Scientist: The nanobody covers a patch of helices, strands and connecting loops on MalR, a putative regulatory protein from Fusobacterium mortiferum.

The target sequence is: MIDLERKNKYKCSIEYTLSFMGGKWKPIILWHLGTEGIHRYGELKRKLDGITHKMLAQQLKELADDNLIIRKEYPQVPPKVEYSITEKGMGLMEILNLMHKWGQEN

The starting nanobody is: EVQVVESGGGLVQPGGSLRLSCAASGFTFTYDFNQYAWYRQAPGNQHERVAIISLKGYTNYPDSVKGRFTISRDNAKNTGYLQMNSLKSEDTAVYYCARLDYDSRTRDYYVYWGQGTQVTVSS

Here is the predicted structure of the unmutated complex.
Amino acid sequence: MIDLERKNKYKCSIEYTLSFMGGKWKPIILWHLGTEGIHRYGELKRKLDGITHKMLAQQLKELADDNLIIRKEYPQVPPKVEYSITEKGMGLMEILNLMHKWGQEN
Amino acid sequence: EVQVVESGGGLVQPGGSLRLSCAASGFTFTYDFNQYAWYRQAPGNQHERVAIISLKGYTNYPDSVKGRFTISRDNAKNTGYLQMNSLKSEDTAVYYCARLDYDSRTRDYYVYWGQGTQVTVSS
Repeated sequence: MIDLERKNKYKCSIEYTLSFMGGKWKPIILWHLGTEGIHRYGELKRKLDGITHKMLAQQLKELADDNLIIRKEYPQVPPKVEYSITEKGMGLMEILNLMHKWGQEN
Repeated sequence: EVQVVESGGGLVQPGGSLRLSCAASGFTFTYDFNQYAWYRQAPGNQHERVAIISLKGYTNYPDSVKGRFTISRDNAKNTGYLQMNSLKSEDTAVYYCARLDYDSRTRDYYVYWGQGTQVTVSS
């Protein structure tokens, strides 16, 4: 379901798309989840060189709030937290694949 | 309860092809969306996801298999498929199907794994 109020805040559809997946970290998080599957928090932290715990937690919360990823916490000690891409998030993977291809060629 | 069963593995020579099937059954509730994925694990290695397909048909592949593997699904049969072409010795592994179902009411997902099917690529 399209959030028309959010969409109408932007003149450019690219800007609207970037409101979901823009910035340094969100495309990279989506790339790993969409190509490599379910990740624990620590696995993502290790793959995103230079990201702080505070930044990663914030990026993951924003992605989950936008329904691009699913966060699942298992009630155990210590807690296990996993992240998986959603149907909506999978819709962005063609874009991310093109970004990846450009990066490989340039 | 949901169950998944893989089939189609076997021995094949380099350059050959195989088609794997993942039959899912036992659904008692229709979830908002579901995905089929194929993972593989060779001895001594971590598992690797080699393909995923969403309910709407979005697909993705790692570079190691892109262009050679194609995932598909038949929703009427509740079955996912993996077409593997141009097979290499490094594709030798046990291949596992995973079915992921998402329940938006509880904000939870469930992953159902098959028992695995062996694919061996050798002369």

Numbering each chain sequentially, rather than by an antibody scheme, how do they meet?

Colleague: The binder's CDR2 lies against target helices around Glu87 and Met90, while CDR3 covers strands bearing Ile70, Lys72 and Ser84. All structures and outcomes here are computed, with no measurements behind them.

Scientist: Characterise the outcome of binder leucine 100 to glutamine with arginine 107 to asparagine.

Colleague: Impaired binding is predicted. Leu100 only grazes the target, whereas Gln100 hydrogen-bonds to its Ser84; position 107 stays peripheral. However, binder Asp108 loses its packing against target Lys72, and binder Tyr109 its backbone hydrogen bond there, which may outweigh the gain.

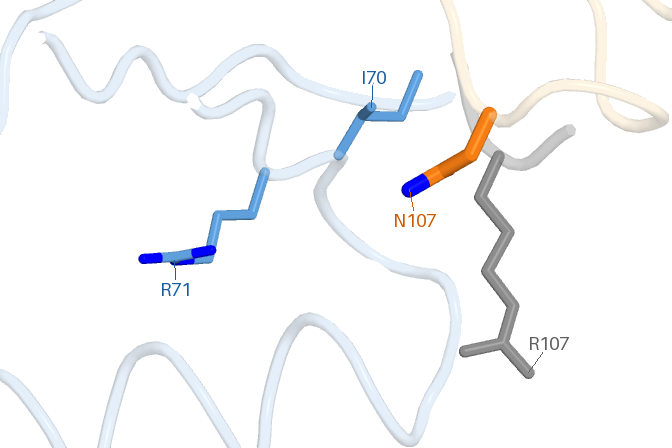
Arginine 107 to asparagine near target Ile70 and Arg71, with the old side chain gray, the new orange and target residues blue. Only one of the repeated predictions is pictured each time, with dashes for its possible hydrogen bonds; only those that persist from model to model count as bonds in the text.

Scientist: Which direction does binding move with asparagine 60 to tyrosine plus tyrosine 109 to leucine?

Colleague: Sharply downward, in the prediction. Binder Asn60 ordinarily hydrogen-bonds to the target's Gly34 backbone and Asn97, while binder Tyr109 lies across the strands and bonds to target Glu82. The mutant cannot be placed reliably, so its contacts cannot say which substitution is responsible.

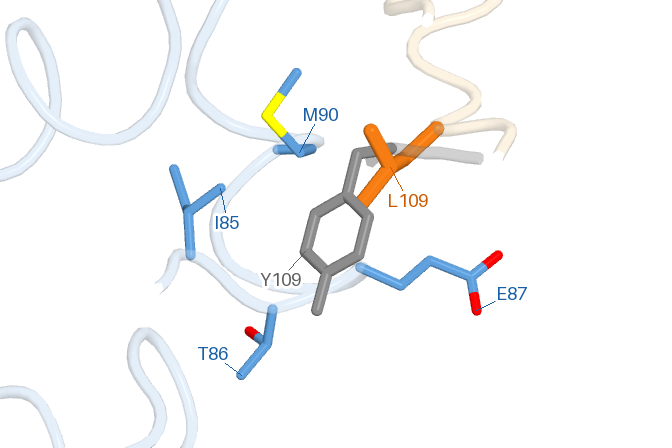
Tyrosine 109 to leucine, with the old binder overlaid on the new pose, near target Ile85, Thr86, Glu87 and Met90.

Scientist: Can I order threonine 30 to asparagine with tyrosine 109 to phenylalanine without losing binding?

Colleague: No, predicted binding drops. Neither residue at binder position 30 holds a lasting contact. Phe109 preserves the ring's packing but loses the hydrogen bond to target Glu82, making the missing hydroxyl a plausible cause.

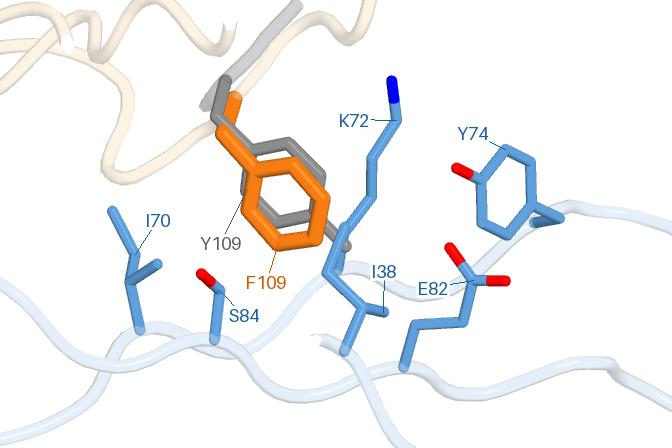
Tyrosine 109 to phenylalanine among target Ile38, Ile70, Lys72, Glu82 and Ser84.

Scientist: What is the outcome of asparagine 60 to phenylalanine with leucine 100 to glutamate?

Colleague: Greatly impaired binding is predicted, with no dependable pose. Phenylalanine cannot make Asn60's side-chain hydrogen bonds, and glutamate puts a charge where leucine brushes target Ile38 and Ser84. Either could hurt.

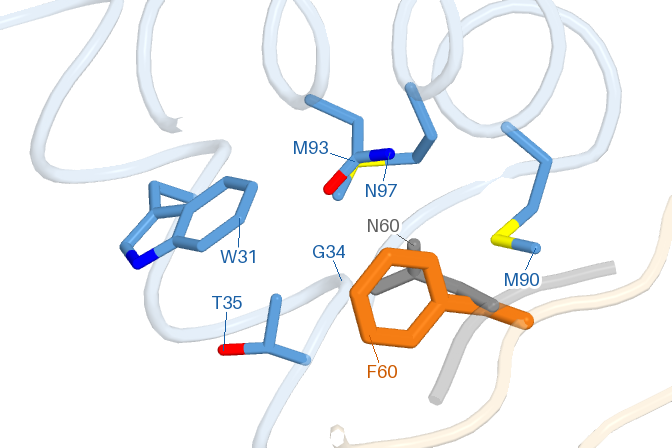
Asparagine 60 to phenylalanine near target Trp31, Gly34, Thr35 and Asn97.

Scientist: Which way does binding go with leucine 55 to arginine and aspartate 108 to glutamate?

Colleague: Far downward, as modelled. Binder Leu55 bonds to target Glu87 through its backbone, and binder Asp108 forms a salt bridge with target Lys72. Glutamate keeps the charge but adds length, which might spoil that pairing, though the pose is too uncertain to blame either substitution.

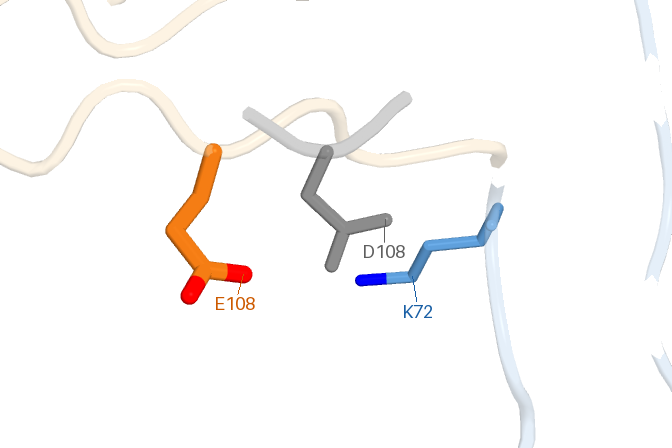
Aspartate 108 to glutamate with target Lys72.

Scientist: Is it safe to order leucine 55 to lysine with tyrosine 102 to phenylalanine?

Colleague: Yes, binding is expected to hold about steady. Lys55 retains the backbone bond to target Glu87, and Phe102 still rests on target Ile70; neither contact needs the original side chain. Some packing slips elsewhere, and the starting sequence remains the working design.

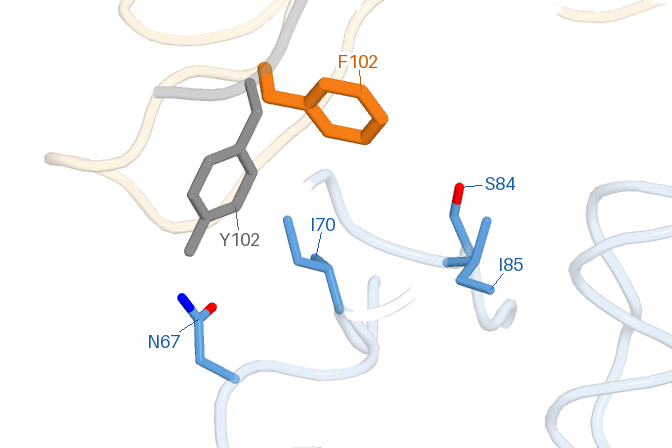
Tyrosine 102 to phenylalanine near target Asn67, Ile70, Ser84 and Ile85.

Scientist: Characterise phenylalanine 33 to tyrosine together with asparagine 60 to phenylalanine.

Colleague: Predicted binding is impaired. Tyr33 keeps contact with the target's Glu87, adds Thr86 and bonds to the Ile85 backbone. Phe60 trades hydrogen bonds for packing against target Trp31, Thr35 and Asn97, and binder Asp63 loses its bond to target His100. Those polar losses may dominate.

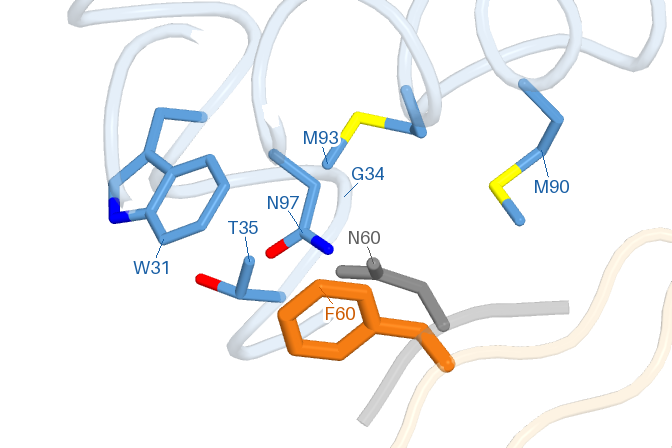
Asparagine 60 to phenylalanine among target Trp31, Gly34, Thr35 and Asn97.

Scientist: Where does binding move with phenylalanine 33 to tyrosine alone?

Colleague: Nowhere much; the prediction stays flat. Either ring leans on target Glu87, and the hydroxyl finds no partner here. That points to Phe60 as the previous mutant's liability. The working design is unchanged.

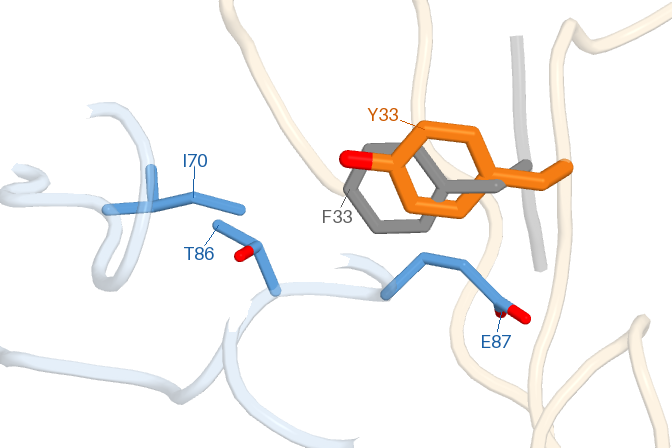
Phenylalanine 33 to tyrosine near target Ile70, Thr86 and Glu87.

Scientist: Can I order aspartate 108 to tyrosine without worrying?

Colleague: No, computed binding falls steeply, and no trustworthy pose emerges. A neutral ring cannot replace the salt bridge to target Lys72, so this lone substitution suggests that the small acidic side chain matters.

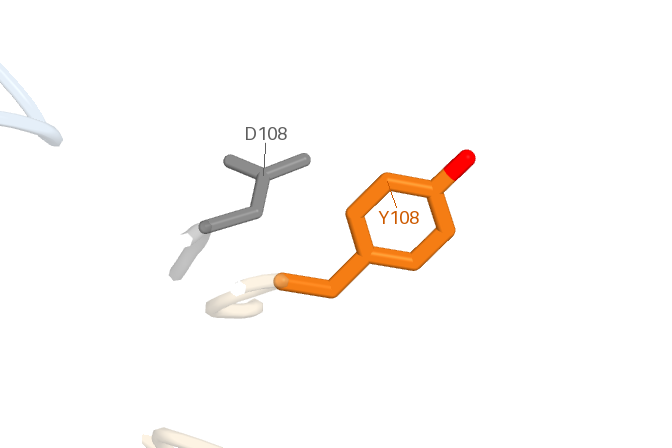
Aspartate 108 to tyrosine, with the old binder overlaid on the new pose and no target residue near enough to draw.

Scientist: How would you characterise glutamine 35 to phenylalanine with leucine 55 to glutamate?

Colleague: Improved binding is predicted, and this becomes the working design. Binder Gln35 only skims the surface, whereas Phe35 settles against target Thr86, Glu87 and Met90. Glu55 keeps the same backbone bond, and binder Tyr102 gains a hydrogen bond to target Ser84. A ring suits methionine's nonpolar side chain, making Phe35 the likelier contributor, though it is not isolated.

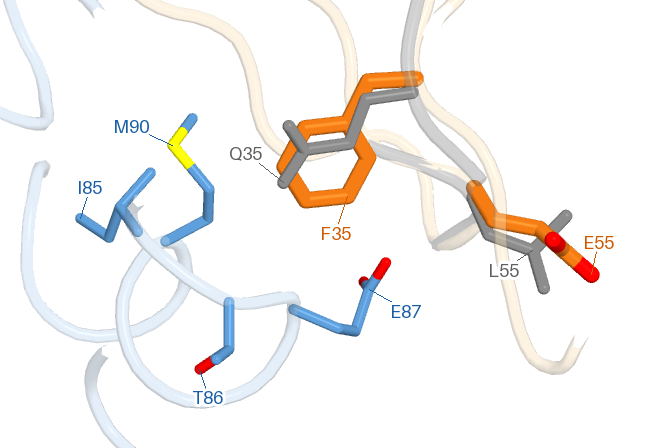
Glutamine 35 to phenylalanine and leucine 55 to glutamate, with target Ile85, Thr86, Glu87 and Met90.

Scientist: Which direction does binding take with arginine 107 to asparagine alone?

Colleague: Slightly upward in the prediction, so the working design takes it on. Both residues brush target Ile70 and Arg71, and Asn107 also grazes target Lys72, which hardly explains the gain. It hints that Gln100 is the problem in the first mutant, although the background differs.

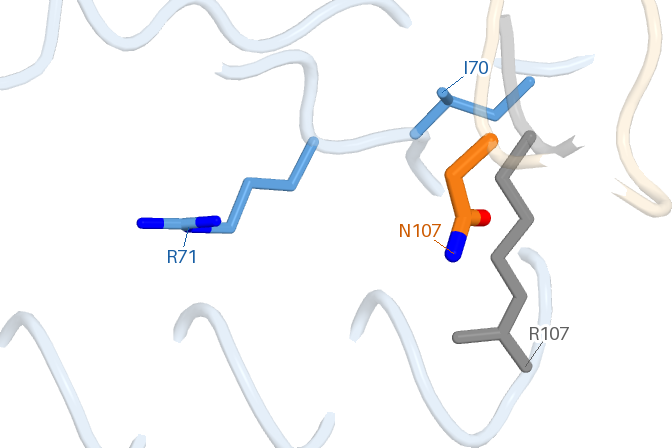
Arginine 107 to asparagine beside target Ile70 and Arg71.

Scientist: Can I order phenylalanine 33 to tyrosine with glutamate 55 to leucine and keep binding?

Colleague: Yes, binding is predicted to improve, and both carry forward. Tyr33 retains packing against target Thr86 and Glu87 and adds a hydrogen bond to the latter's backbone. Since tyrosine alone is neutral in the starting design, any benefit may depend on neighbouring binder Phe35. Restoring Leu55 preserves its backbone bond while removing a negative charge near target Glu87, which could also help.

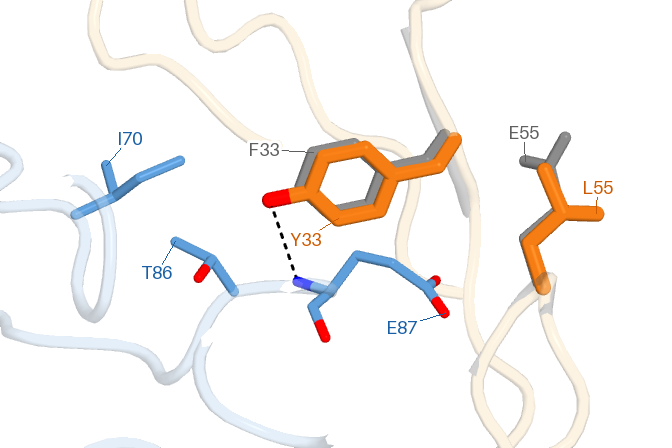
Phenylalanine 33 to tyrosine and glutamate 55 to leucine, with target Ile70, Thr86 and Glu87.

Scientist: Characterise asparagine 60 to phenylalanine by itself.

Colleague: Modelled binding is impaired, so Asn60 stays. Its hydrogen bonds to the target's Gly34 backbone, Thr35 and Asn97 give way to ring contacts with Trp31, Thr35 and Met93. Binder Asp63 again loses its bond to target His100, and binder Ile52 its packing against target Met90. This site appears to prefer a small polar group to bulk.

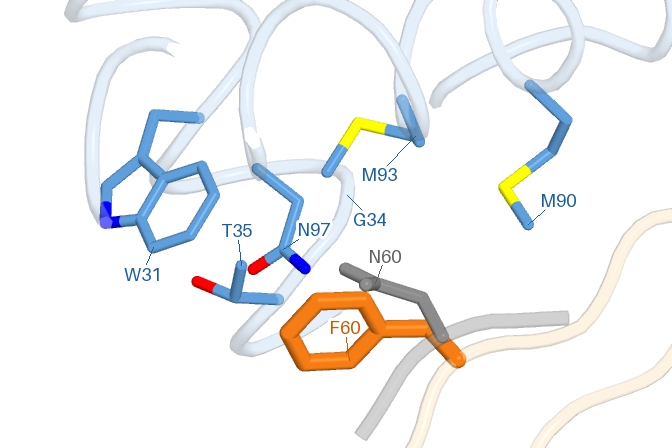
Asparagine 60 to phenylalanine among target Trp31, Gly34, Thr35, Met93 and Asn97.

Scientist: Which way does binding move with aspartate 108 to tryptophan and tyrosine 109 to glutamate?

Colleague: Far downward, by prediction, so neither is kept. Trp108 lies against target Lys72 and Tyr74 but forfeits the salt bridge. Glu109 touches target Ile70 and bonds to Ser84, yet loses much of tyrosine's packing and its bonds to target Lys72 and Glu82. Both substitutions may contribute.

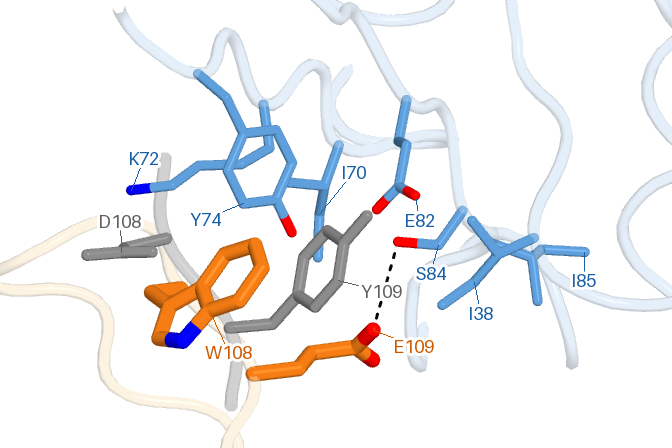
Aspartate 108 to tryptophan and tyrosine 109 to glutamate near target Ile70, Lys72, Tyr74, Glu82 and Ser84.

Scientist: Which design is best overall?

Colleague: The one carrying phenylalanine 33 to tyrosine, glutamine 35 to phenylalanine and arginine 107 to asparagine. It is predicted to bind far better than the start, with a confidently modelled interface.

Its sequence is: EVQVVESGGGLVQPGGSLRLSCAASGFTFTYDYNFYAWYRQAPGNQHERVAIISLKGYTNYPDSVKGRFTISRDNAKNTGYLQMNSLKSEDTAVYYCARLDYDSRTNDYYVYWGQGTQVTVSS

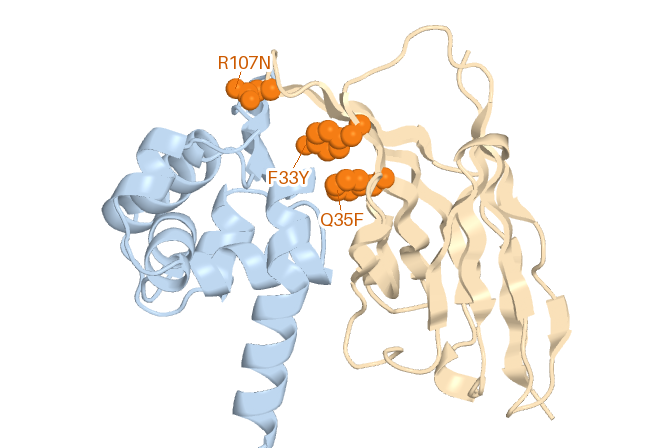
The final complex, with the target pale blue, the binder pale orange and side chains that differ from the start as orange spheres.

Scientist: What does this target want from a binder?

Colleague: The predictions favor aromatic rings at binder positions 33 and 35, together covering target Thr86, Glu87 and Met90. They favor a small hydrogen-bonding amide at binder position 60, a short acid at 108 facing target Lys72, and tyrosine at 109, its ring on the strands and its hydroxyl toward target Glu82. Binder position 55 contacts through its backbone, and leucine serves there.

They argue against a bulky ring at 60 or 108. With less certainty, because those substitutions come in pairs, they also discourage replacing Tyr109 or making Leu100 polar.